Biochemist: The target is a DUF3846 domain-containing protein from Lentisphaerota.

Its sequence: MRAIFINAVGRTVEEVQIENKLEAFYEKIGCEMIEVLRIGGNHLAIVDEEGKLRNWEAGFRFPKSEGIAGNALIVCGKRNGDFTDAKAPVELFQLCTTFLDLKKNPLPPPAFGVAFISDMSPEGIEKARAEALRDLEQHR

The starting nanobody, numbered sequentially along its chain: QLQLVESGGGLVQAGGSLRLSCTASGSTYAMGWFRQGPGKEREFVAVIITRSGETYYVDSVKGRFTISRDNAKNTLYLQMNSLKSEDTAVYYCAATPPSDKNRQYWGKGTRVTVSS

The predicted pose of the binder on its target:
Amino acid sequence: MRAIFINAVGRTVEEVQIENKLEAFYEKIGCEMIEVLRIGGNHLAIVDEEGKLRNWEAGFRFPKSEGIAGNALIVCGKRNGDFTDAKAPVELFQLCTTFLDLKKNPLPPPAFGVAFISDMSPEGIEKARAEALRDLEQHR
Amino acid sequence: QLQLVESGGGLVQAGGSLRLSCTASGSTYAMGWFRQGPGKEREFVAVIITRSGETYYVDSVKGRFTISRDNAKNTLYLQMNSLKSEDTAVYYCAATPPSDKNRQYWGKGTRVTVSS
């Protein structure tokens, strides 16, 4: 299966071939449980479900989206819920991905409640920015 | 430091056409267009690989939009035909330099409004 591997630790975005199996995803990403995020254009990001609970020192984000801790695999989805080859060129994700140093700039906590929804939308980015501005104003 | 300067946004009637431009201050590895509609998430529109000329589009614009590049002018274009109201957005130019394919530079955006 063709996938795009976002290596937050190595700070690279590369095309890879990977078996469509949970064990392969765990090994490649470096996690014990995965989460699947919808990122548009029939593309999915497979990420560490416990990423914010673990001590990842590296992460990434897409434009106007909040950060994701750890590494990711980009694939496409089928109607039956299975994964298939990523259709997009690797250069699209090389263009889209900003790497994060989570030692210097930890990810913000969830805005509300127990559940936290990763969101590449402008609303998600604006929400995170508004929280940062309030924190700066309070701790001047 | 790669700088991107966008132009060509404006008001256009549905069914009309518009061409966006983006001039880069230096060499690029890949260039692309993104857009953000009112109250919507930012979305990918199109990408062109500078060396190969290879292109990729989001499905909603295939057959209507054409991404292209003038190498002599170091300028990216987006030809938008058969415009619809759902194409109303701020359009952003983005690029990566060959020296660091994992670092993005962004234009300020240009506004496109499609009226019925």
């Amino acid at each position: 299966m063709r996938a795009i591997f976002i290596n937050a630790v190595g700070r690279t975005v590369e095309e890879v071939q990977i078996e469509n199996k949970l064990e392969a995803f765990y090994e490649k990403i470096g996690c014990e449980m995965i989460e699947v995020l919808r990122i548009g254009g029939n593309h999915l990001a497979i990420v560490d479900e416990e990423g914010k609970l673990r001590n990842w020192e590296a992460g990434f984000r897409f434009p106007k989206s909040e950060g994701i801790a750890g590494n990711a695999l980009i694939v496409c989805g089928k109607r039956n819920g299975d994964f298939t080859d990523a259709k997009a060129p690797v250069e699209l994700f090389q263009l889209c991905t900003t790497f994060l140093d989570l030692k210097k700039n930890p990810l913000p906590p969830p805005a509300f409640g127990v559940a936290f929804i990763s969101d590449m939308s402008p609303e998600g980015i604006e929400k995170a920015r508004a929280e940062a501005l309030r924190d700066l104003e309070q701790h001047r | 430091q790669l700088q991107l300067v966008e132009s060509g946004g404006g008001l256009v009637q549905a069914g009309g056409s518009l061409r966006l431009s983006c001039t880069a201050s230096g060499s690029t590895y890949a260039m692309g267009w993104f857009r953000q509609g009112p109250g919507k998430e930012r979305e990918f529109v199109a990408v062109i690989i500078t060396r190969s000329g290879e292109t990729y589009y989001v499905d909603s614009v295939k057959g209507r939009f054409t991404i292209s590049r003038d190498n002599a002018k170091n300028t990216l274009y987006l030809q938008m035909n058969s415009l619809k109201s759902e194409d109303t957005a701020v359009y952003y130019c983005a690029a990566t330099p060959p020296s660091d394919k994992n670092r993005q530079y962004w234009g300020k955006g240009t506004r496109v409004t499609v009226s019925s």

Structural biologist: All structures here, and the effects of every sequence change, are predicted by computation rather than measured.

Biochemist: The first trial changes the binder's glycine 32 to threonine. What happens?

Structural biologist: It is expected to reduce affinity. Gly32 just grazes the target's Leu95, and with threonine there is no reliably predicted binding arrangement. There may be no room for a side chain here. The starting design remains the template, the best so far, on which the next replacement is made.

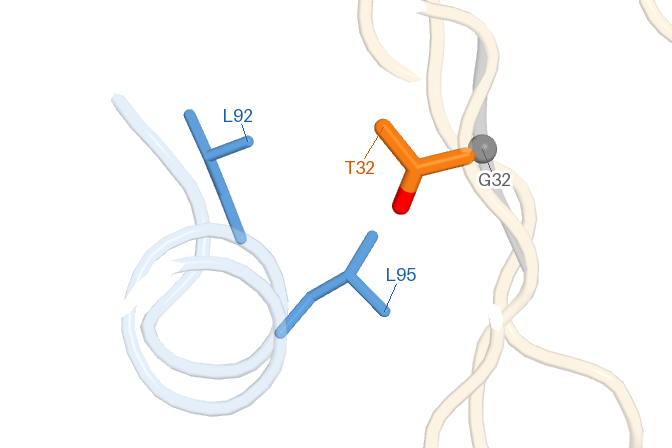
Binder glycine 32 to threonine, overlaid on the earlier pose, with the old residue gray, the new one orange and target Leu92 and Leu95 blue. In every panel, a dashed line is a polar contact in that particular model; the description keeps to bonds found in a majority of the models.

Biochemist: What about glutamine 104 to phenylalanine?

Structural biologist: That is predicted to reduce affinity. The binder's Gln104 lies against target Leu95 and hydrogen-bonds to the backbone of Gln94 and Thr97. Phenylalanine's ring cannot make those bonds, which may be why the variant cannot be placed with confidence.

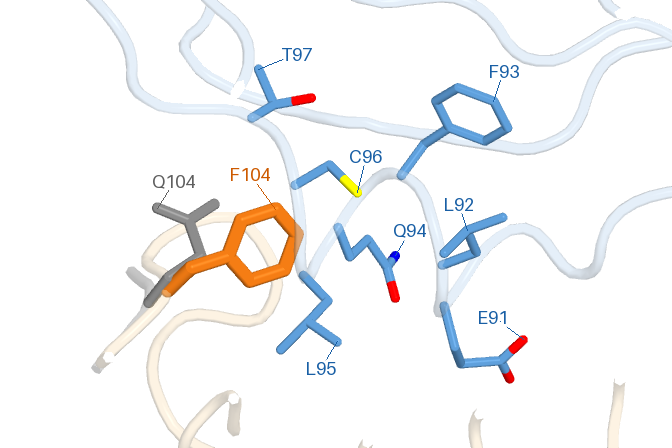
Binder glutamine 104 to phenylalanine, overlaid on the earlier pose beside target Gln94, Leu95 and Thr97.

Biochemist: And aspartate 100 to asparagine?

Structural biologist: Reduced affinity is expected. The binder's Asp100 has no consistent partner on the target, yet its neutral counterpart leaves the docking uncertain. The contacts don't explain this.

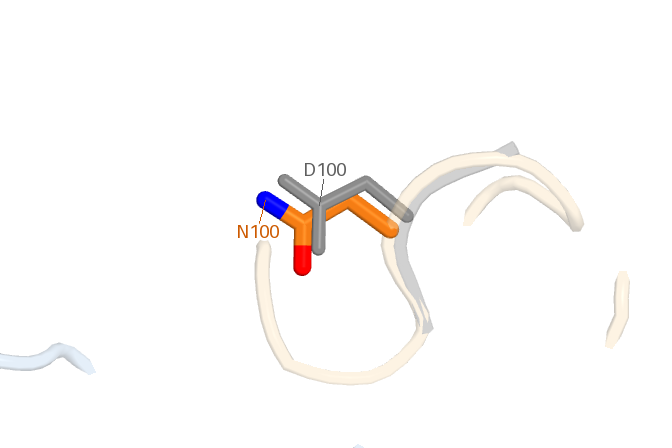
Binder aspartate 100 to asparagine, overlaid on the earlier pose, with no target residue near enough to draw.

Biochemist: How does tyrosine 29 to serine fare?

Structural biologist: It is expected to enhance affinity greatly, and this variant becomes the template. Tyr29 rests against the target's Glu91 and hydrogen-bonds to it, whereas serine hardly reaches it. The binder repositions: its Glu41 and Glu43 gain salt bridges to target Arg61 and Lys64 respectively, and its Val47 meets target Leu92. The bulky ring may have obstructed a better overall fit.

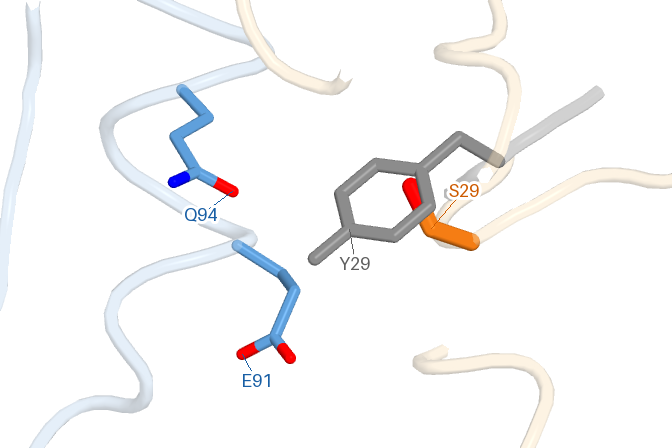
Binder tyrosine 29 to serine, near target Glu91 and Gln94.

Biochemist: On that template, what does glycine 32 to methionine do?

Structural biologist: The prediction is sharply reduced affinity. Glycine's light touch on target Leu95 gives way to a complex with no dependable pose. Both polar threonine and nonpolar methionine do poorly, suggesting that size is the problem.

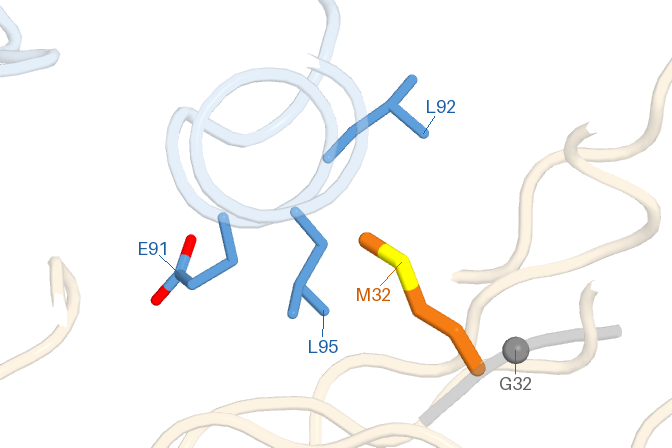
Binder glycine 32 to methionine, with target Glu91, Leu92 and Leu95.

Biochemist: Next is asparagine 102 to serine.

Structural biologist: This replacement is expected to reduce affinity. Asn102 sits against Thr12 on a target strand and hydrogen-bonds to the backbone of neighboring Val13. Serine bonds to the backbone of target Arg11 instead, apparently a poor trade for those contacts.

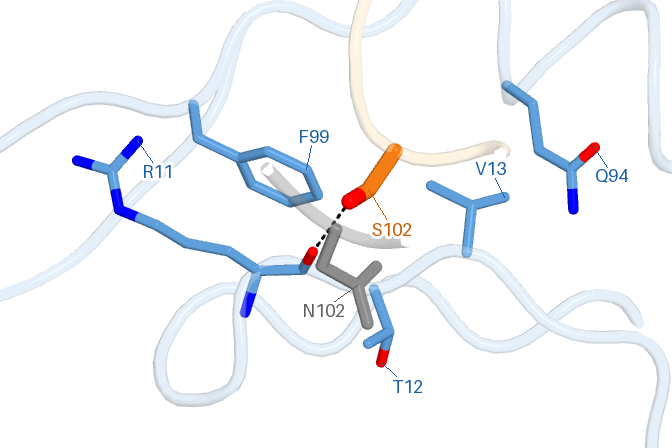
Binder asparagine 102 to serine, beside target Arg11, Thr12 and Val13.

Biochemist: What comes of alanine 30 to glycine?

Structural biologist: A large reduction in predicted affinity. Alanine brushes target Glu91, and glycine brushes both Glu91 and Leu95, so the contacts offer little explanation. Losing the methyl group might loosen the binder's backbone.

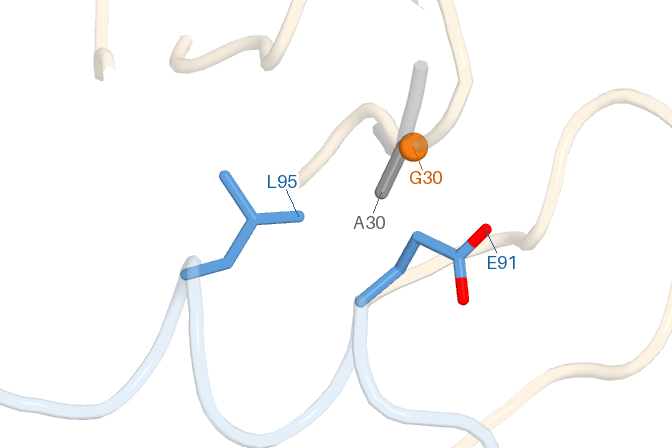
Binder alanine 30 to glycine, with target Glu91 and Leu95.

Biochemist: And alanine 94 to isoleucine?

Structural biologist: It is expected to reduce affinity. Isoleucine presses against target Leu95, which alanine only skims, but the binder's Phe34 loses its own contact with that leucine. The added bulk seems to displace useful packing.

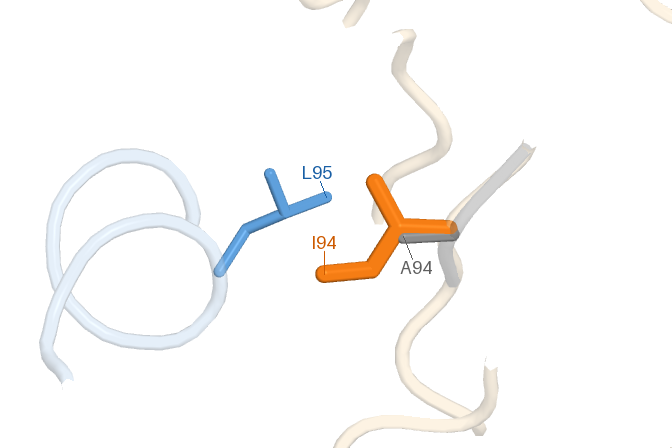
Binder alanine 94 to isoleucine near target Leu95, with the old binder overlaid on the new pose.

Biochemist: What about alanine 94 to asparagine?

Structural biologist: Reduced affinity is predicted here too. Asparagine also reaches target Leu95 at the expense of binder Phe34. The same trade with a polar side chain points to crowding.

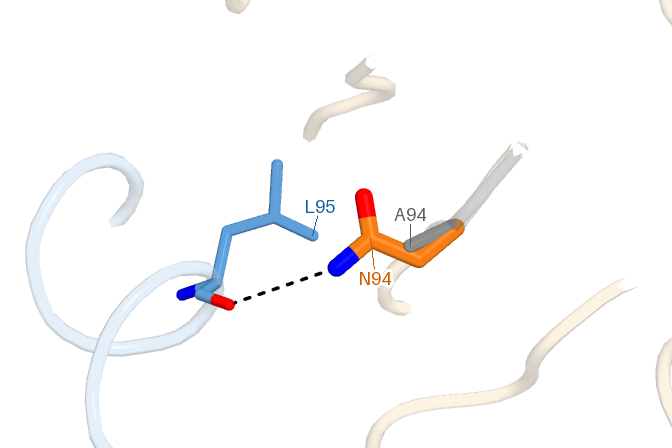
Binder alanine 94 to asparagine near target Leu95, with the old binder overlaid on the new pose.

Biochemist: The next trial changes lysine 101 to proline.

Structural biologist: That is expected to enhance affinity, so Pro101 joins Ser29 in the template. Lysine forms a salt bridge with target Glu91 and leans on Gln94; proline keeps only the Gln94 contact. The contacts alone don't account for the gain, but proline may stiffen the binder's loop in a suitable shape.

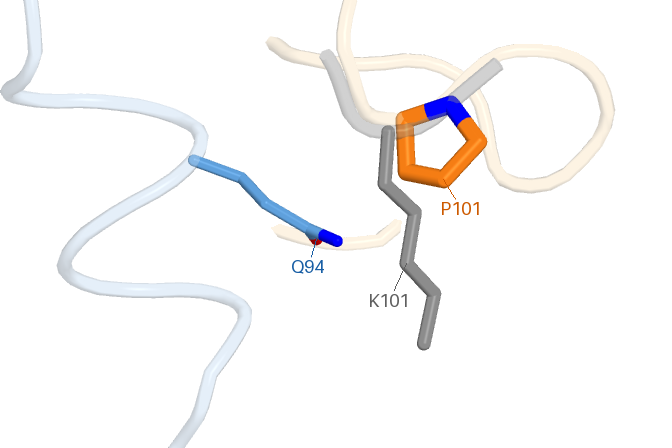
Binder lysine 101 to proline near target Gln94, with the old binder overlaid on the new pose.

Biochemist: How about threonine 96 to proline?

Structural biologist: Affinity is expected to be greatly reduced. Either residue contacts target Leu95, but the binder shifts. Its Phe44 gains target Leu92, while its Ala30 and Pro101 part from target Leu95 and Gln94 respectively. Proline restricts the backbone and lacks an amide hydrogen, which may distort this stretch.

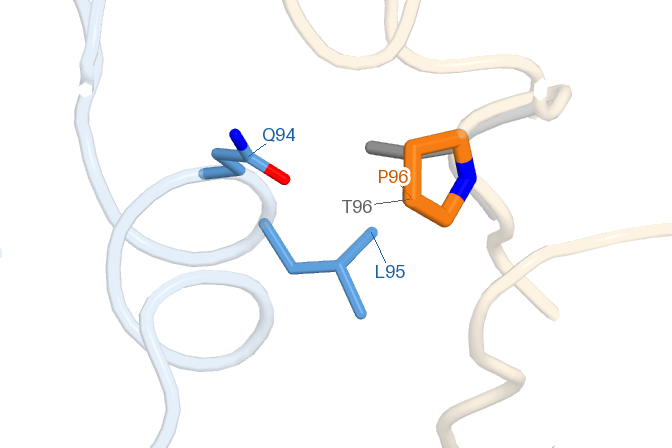
Binder threonine 96 to proline, with target Gln94 and Leu95.

Biochemist: What does serine 29 to arginine give?

Structural biologist: It is predicted to reduce affinity. Arginine lies against target Glu91 and forms a salt bridge, where serine scarcely touches. The binder moves, bringing its Phe44 onto target Leu92 and Phe116. However, its Ala30 leaves target Leu95, its Tyr56 leaves target Leu92, and its Gln104 loses a hydrogen bond to the Leu95 backbone. As with tyrosine, a large residue engaging Glu91 seems to compromise the wider fit.

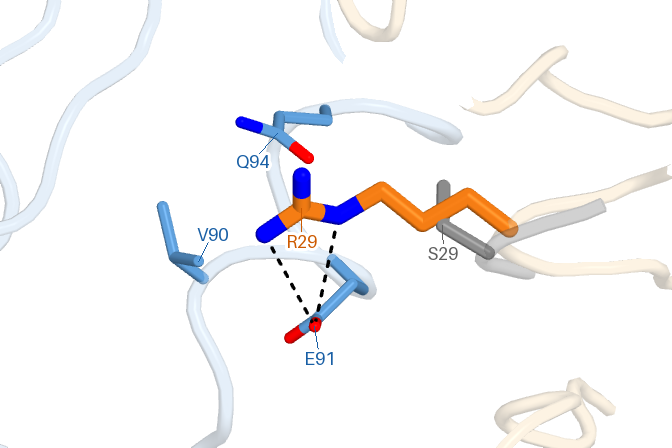
Binder serine 29 to arginine, near target Val90, Glu91 and Gln94.

Biochemist: And tyrosine 56 to arginine?

Structural biologist: Predicted affinity is about unchanged, and the template keeps tyrosine. Its ring covers target Pro89 and Leu92, while arginine meets Ala88. Binder Glu54 and Phe44 take over Pro89 and Leu92 respectively. That may offset the losses, which include Phe44's contact with target Pro63, and the packing of binder Ala30 and hydrogen bond of Gln104 at target Leu95.

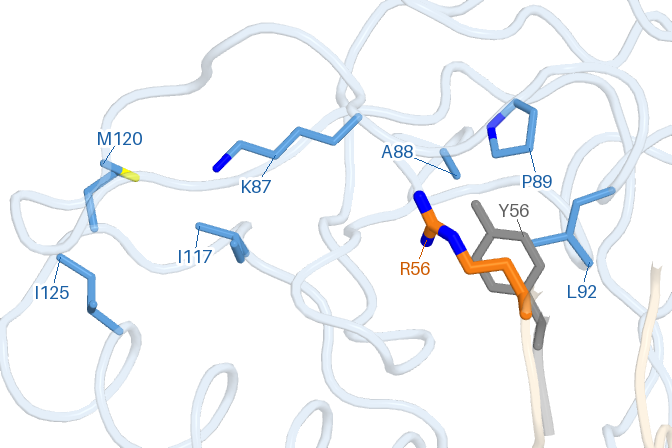
Binder tyrosine 56 to arginine, with target Ala88, Pro89 and Leu92.

Biochemist: What happens with alanine 94 to arginine?

Structural biologist: This is expected to reduce affinity severely. Unlike alanine, arginine lies firmly against target Leu95 and hydrogen-bonds to its backbone. But the binder is displaced: its Gln104 loses the bond to that backbone, its Glu41 loses the salt bridge to target Arg61, and its Ala30 leaves target Glu91. All the larger residues tried here appear to crowd the interface.

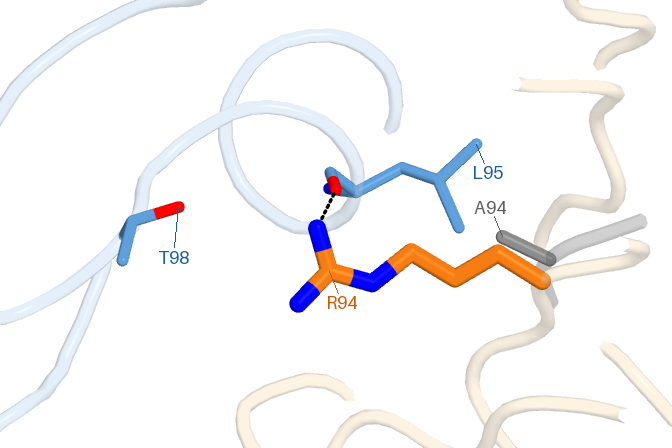
Binder alanine 94 to arginine, beside target Leu95 and Thr98.

Biochemist: Next, valine 47 to glutamate?

Structural biologist: Strongly reduced affinity is the prediction. Both side chains contact target Leu92 and Leu95, but the pose changes and binder Ala30 loses Leu95. Holding a charge against these nonpolar leucines probably costs favorable interactions with water.

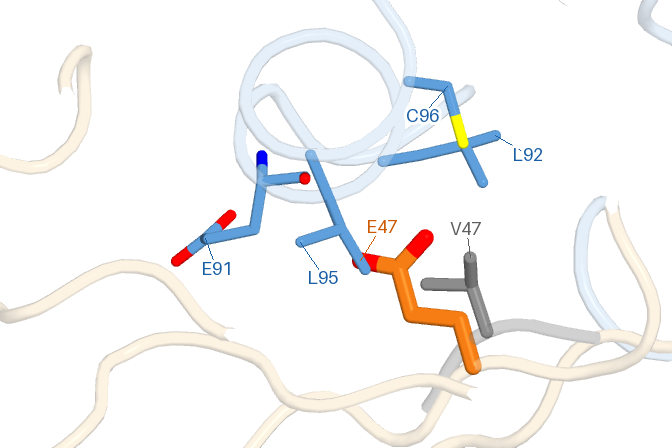
Binder valine 47 to glutamate, with target Leu92, Leu95 and Cys96.

Biochemist: How does serine 52 to isoleucine do?

Structural biologist: No appreciable change in affinity is expected, so serine stays. It has no lasting target contact, while isoleucine reaches target Pro89. That extra nonpolar contact apparently adds little.

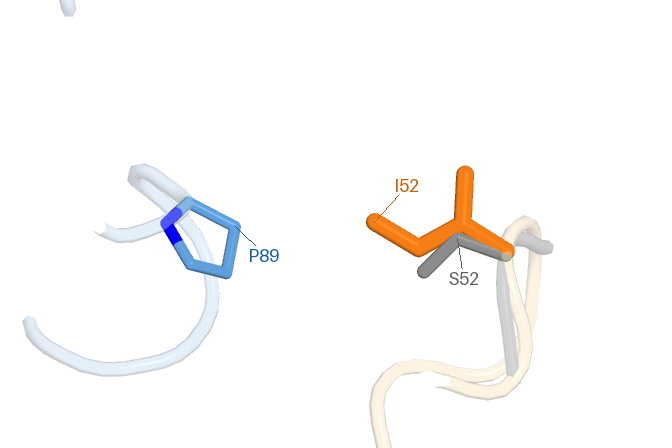
Binder serine 52 to isoleucine near target Pro89, with the old binder overlaid on the new pose.

Biochemist: And alanine 30 to arginine?

Structural biologist: It is expected to reduce affinity substantially. In this template, Ala30 nestles against target Glu91 and Leu95; with arginine, no convincing pose emerges. Since glycine also does badly, a methyl group seems to be about the size this spot takes.

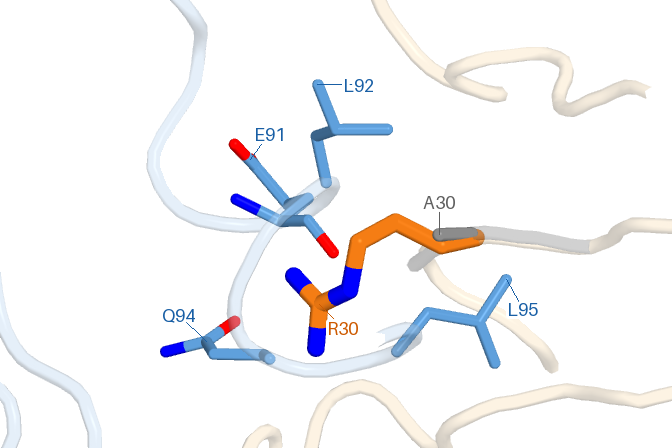
Binder alanine 30 to arginine, overlaid on the earlier pose beside target Glu91 and Leu95.

Biochemist: Which design ranks best overall?

Structural biologist: The one combining tyrosine 29 to serine with lysine 101 to proline. It is expected to have greatly enhanced affinity over the start, and its interface is predicted with moderate confidence.

Its sequence: QLQLVESGGGLVQAGGSLRLSCTASGSTSAMGWFRQGPGKEREFVAVIITRSGETYYVDSVKGRFTISRDNAKNTLYLQMNSLKSEDTAVYYCAATPPSDPNRQYWGKGTRVTVSS

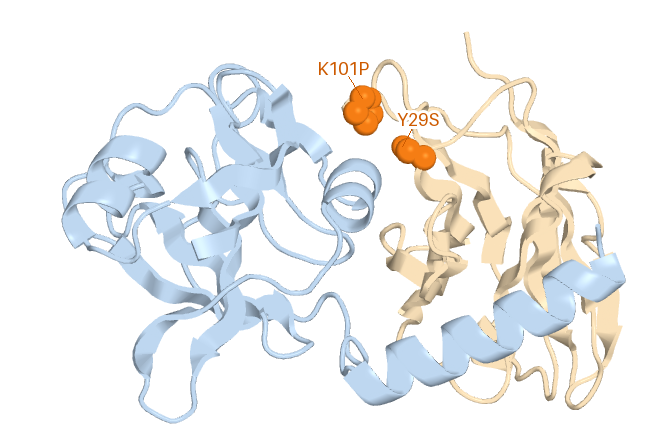
The final complex, with the target pale blue, the binder pale orange and the changed side chains, Ser29 and Pro101, as orange spheres.

Biochemist: So what does this target want from a binder?

Structural biologist: The predictions favor a close, largely nonpolar fit around the target's helical Leu92, Leu95 and Cys96, supplied by binder Ala30, Phe34, Phe44, Val47, Ile49 and Thr96. Around it, the amide-bearing binder residues Gln104 and Asn102 hydrogen-bond to target backbone. Binder Glu41 and Glu43 pair with target Arg61 and Lys64, and binder Asp59 bonds to target Ser118, though no trial tests these acids, the phenylalanines or Ile49 directly.

The predictions also favor small binder residues near the helix, namely Ser29, Ala30, Gly32 and Ala94, along with proline at 101. Positions 52 and 56 tolerate the replacements tried. They argue against bulk at the small positions, glycine at 30, a negative charge at 47, proline at 96 and asparagine at 100, and against gaining one contact at the cost of the fit around target Leu95.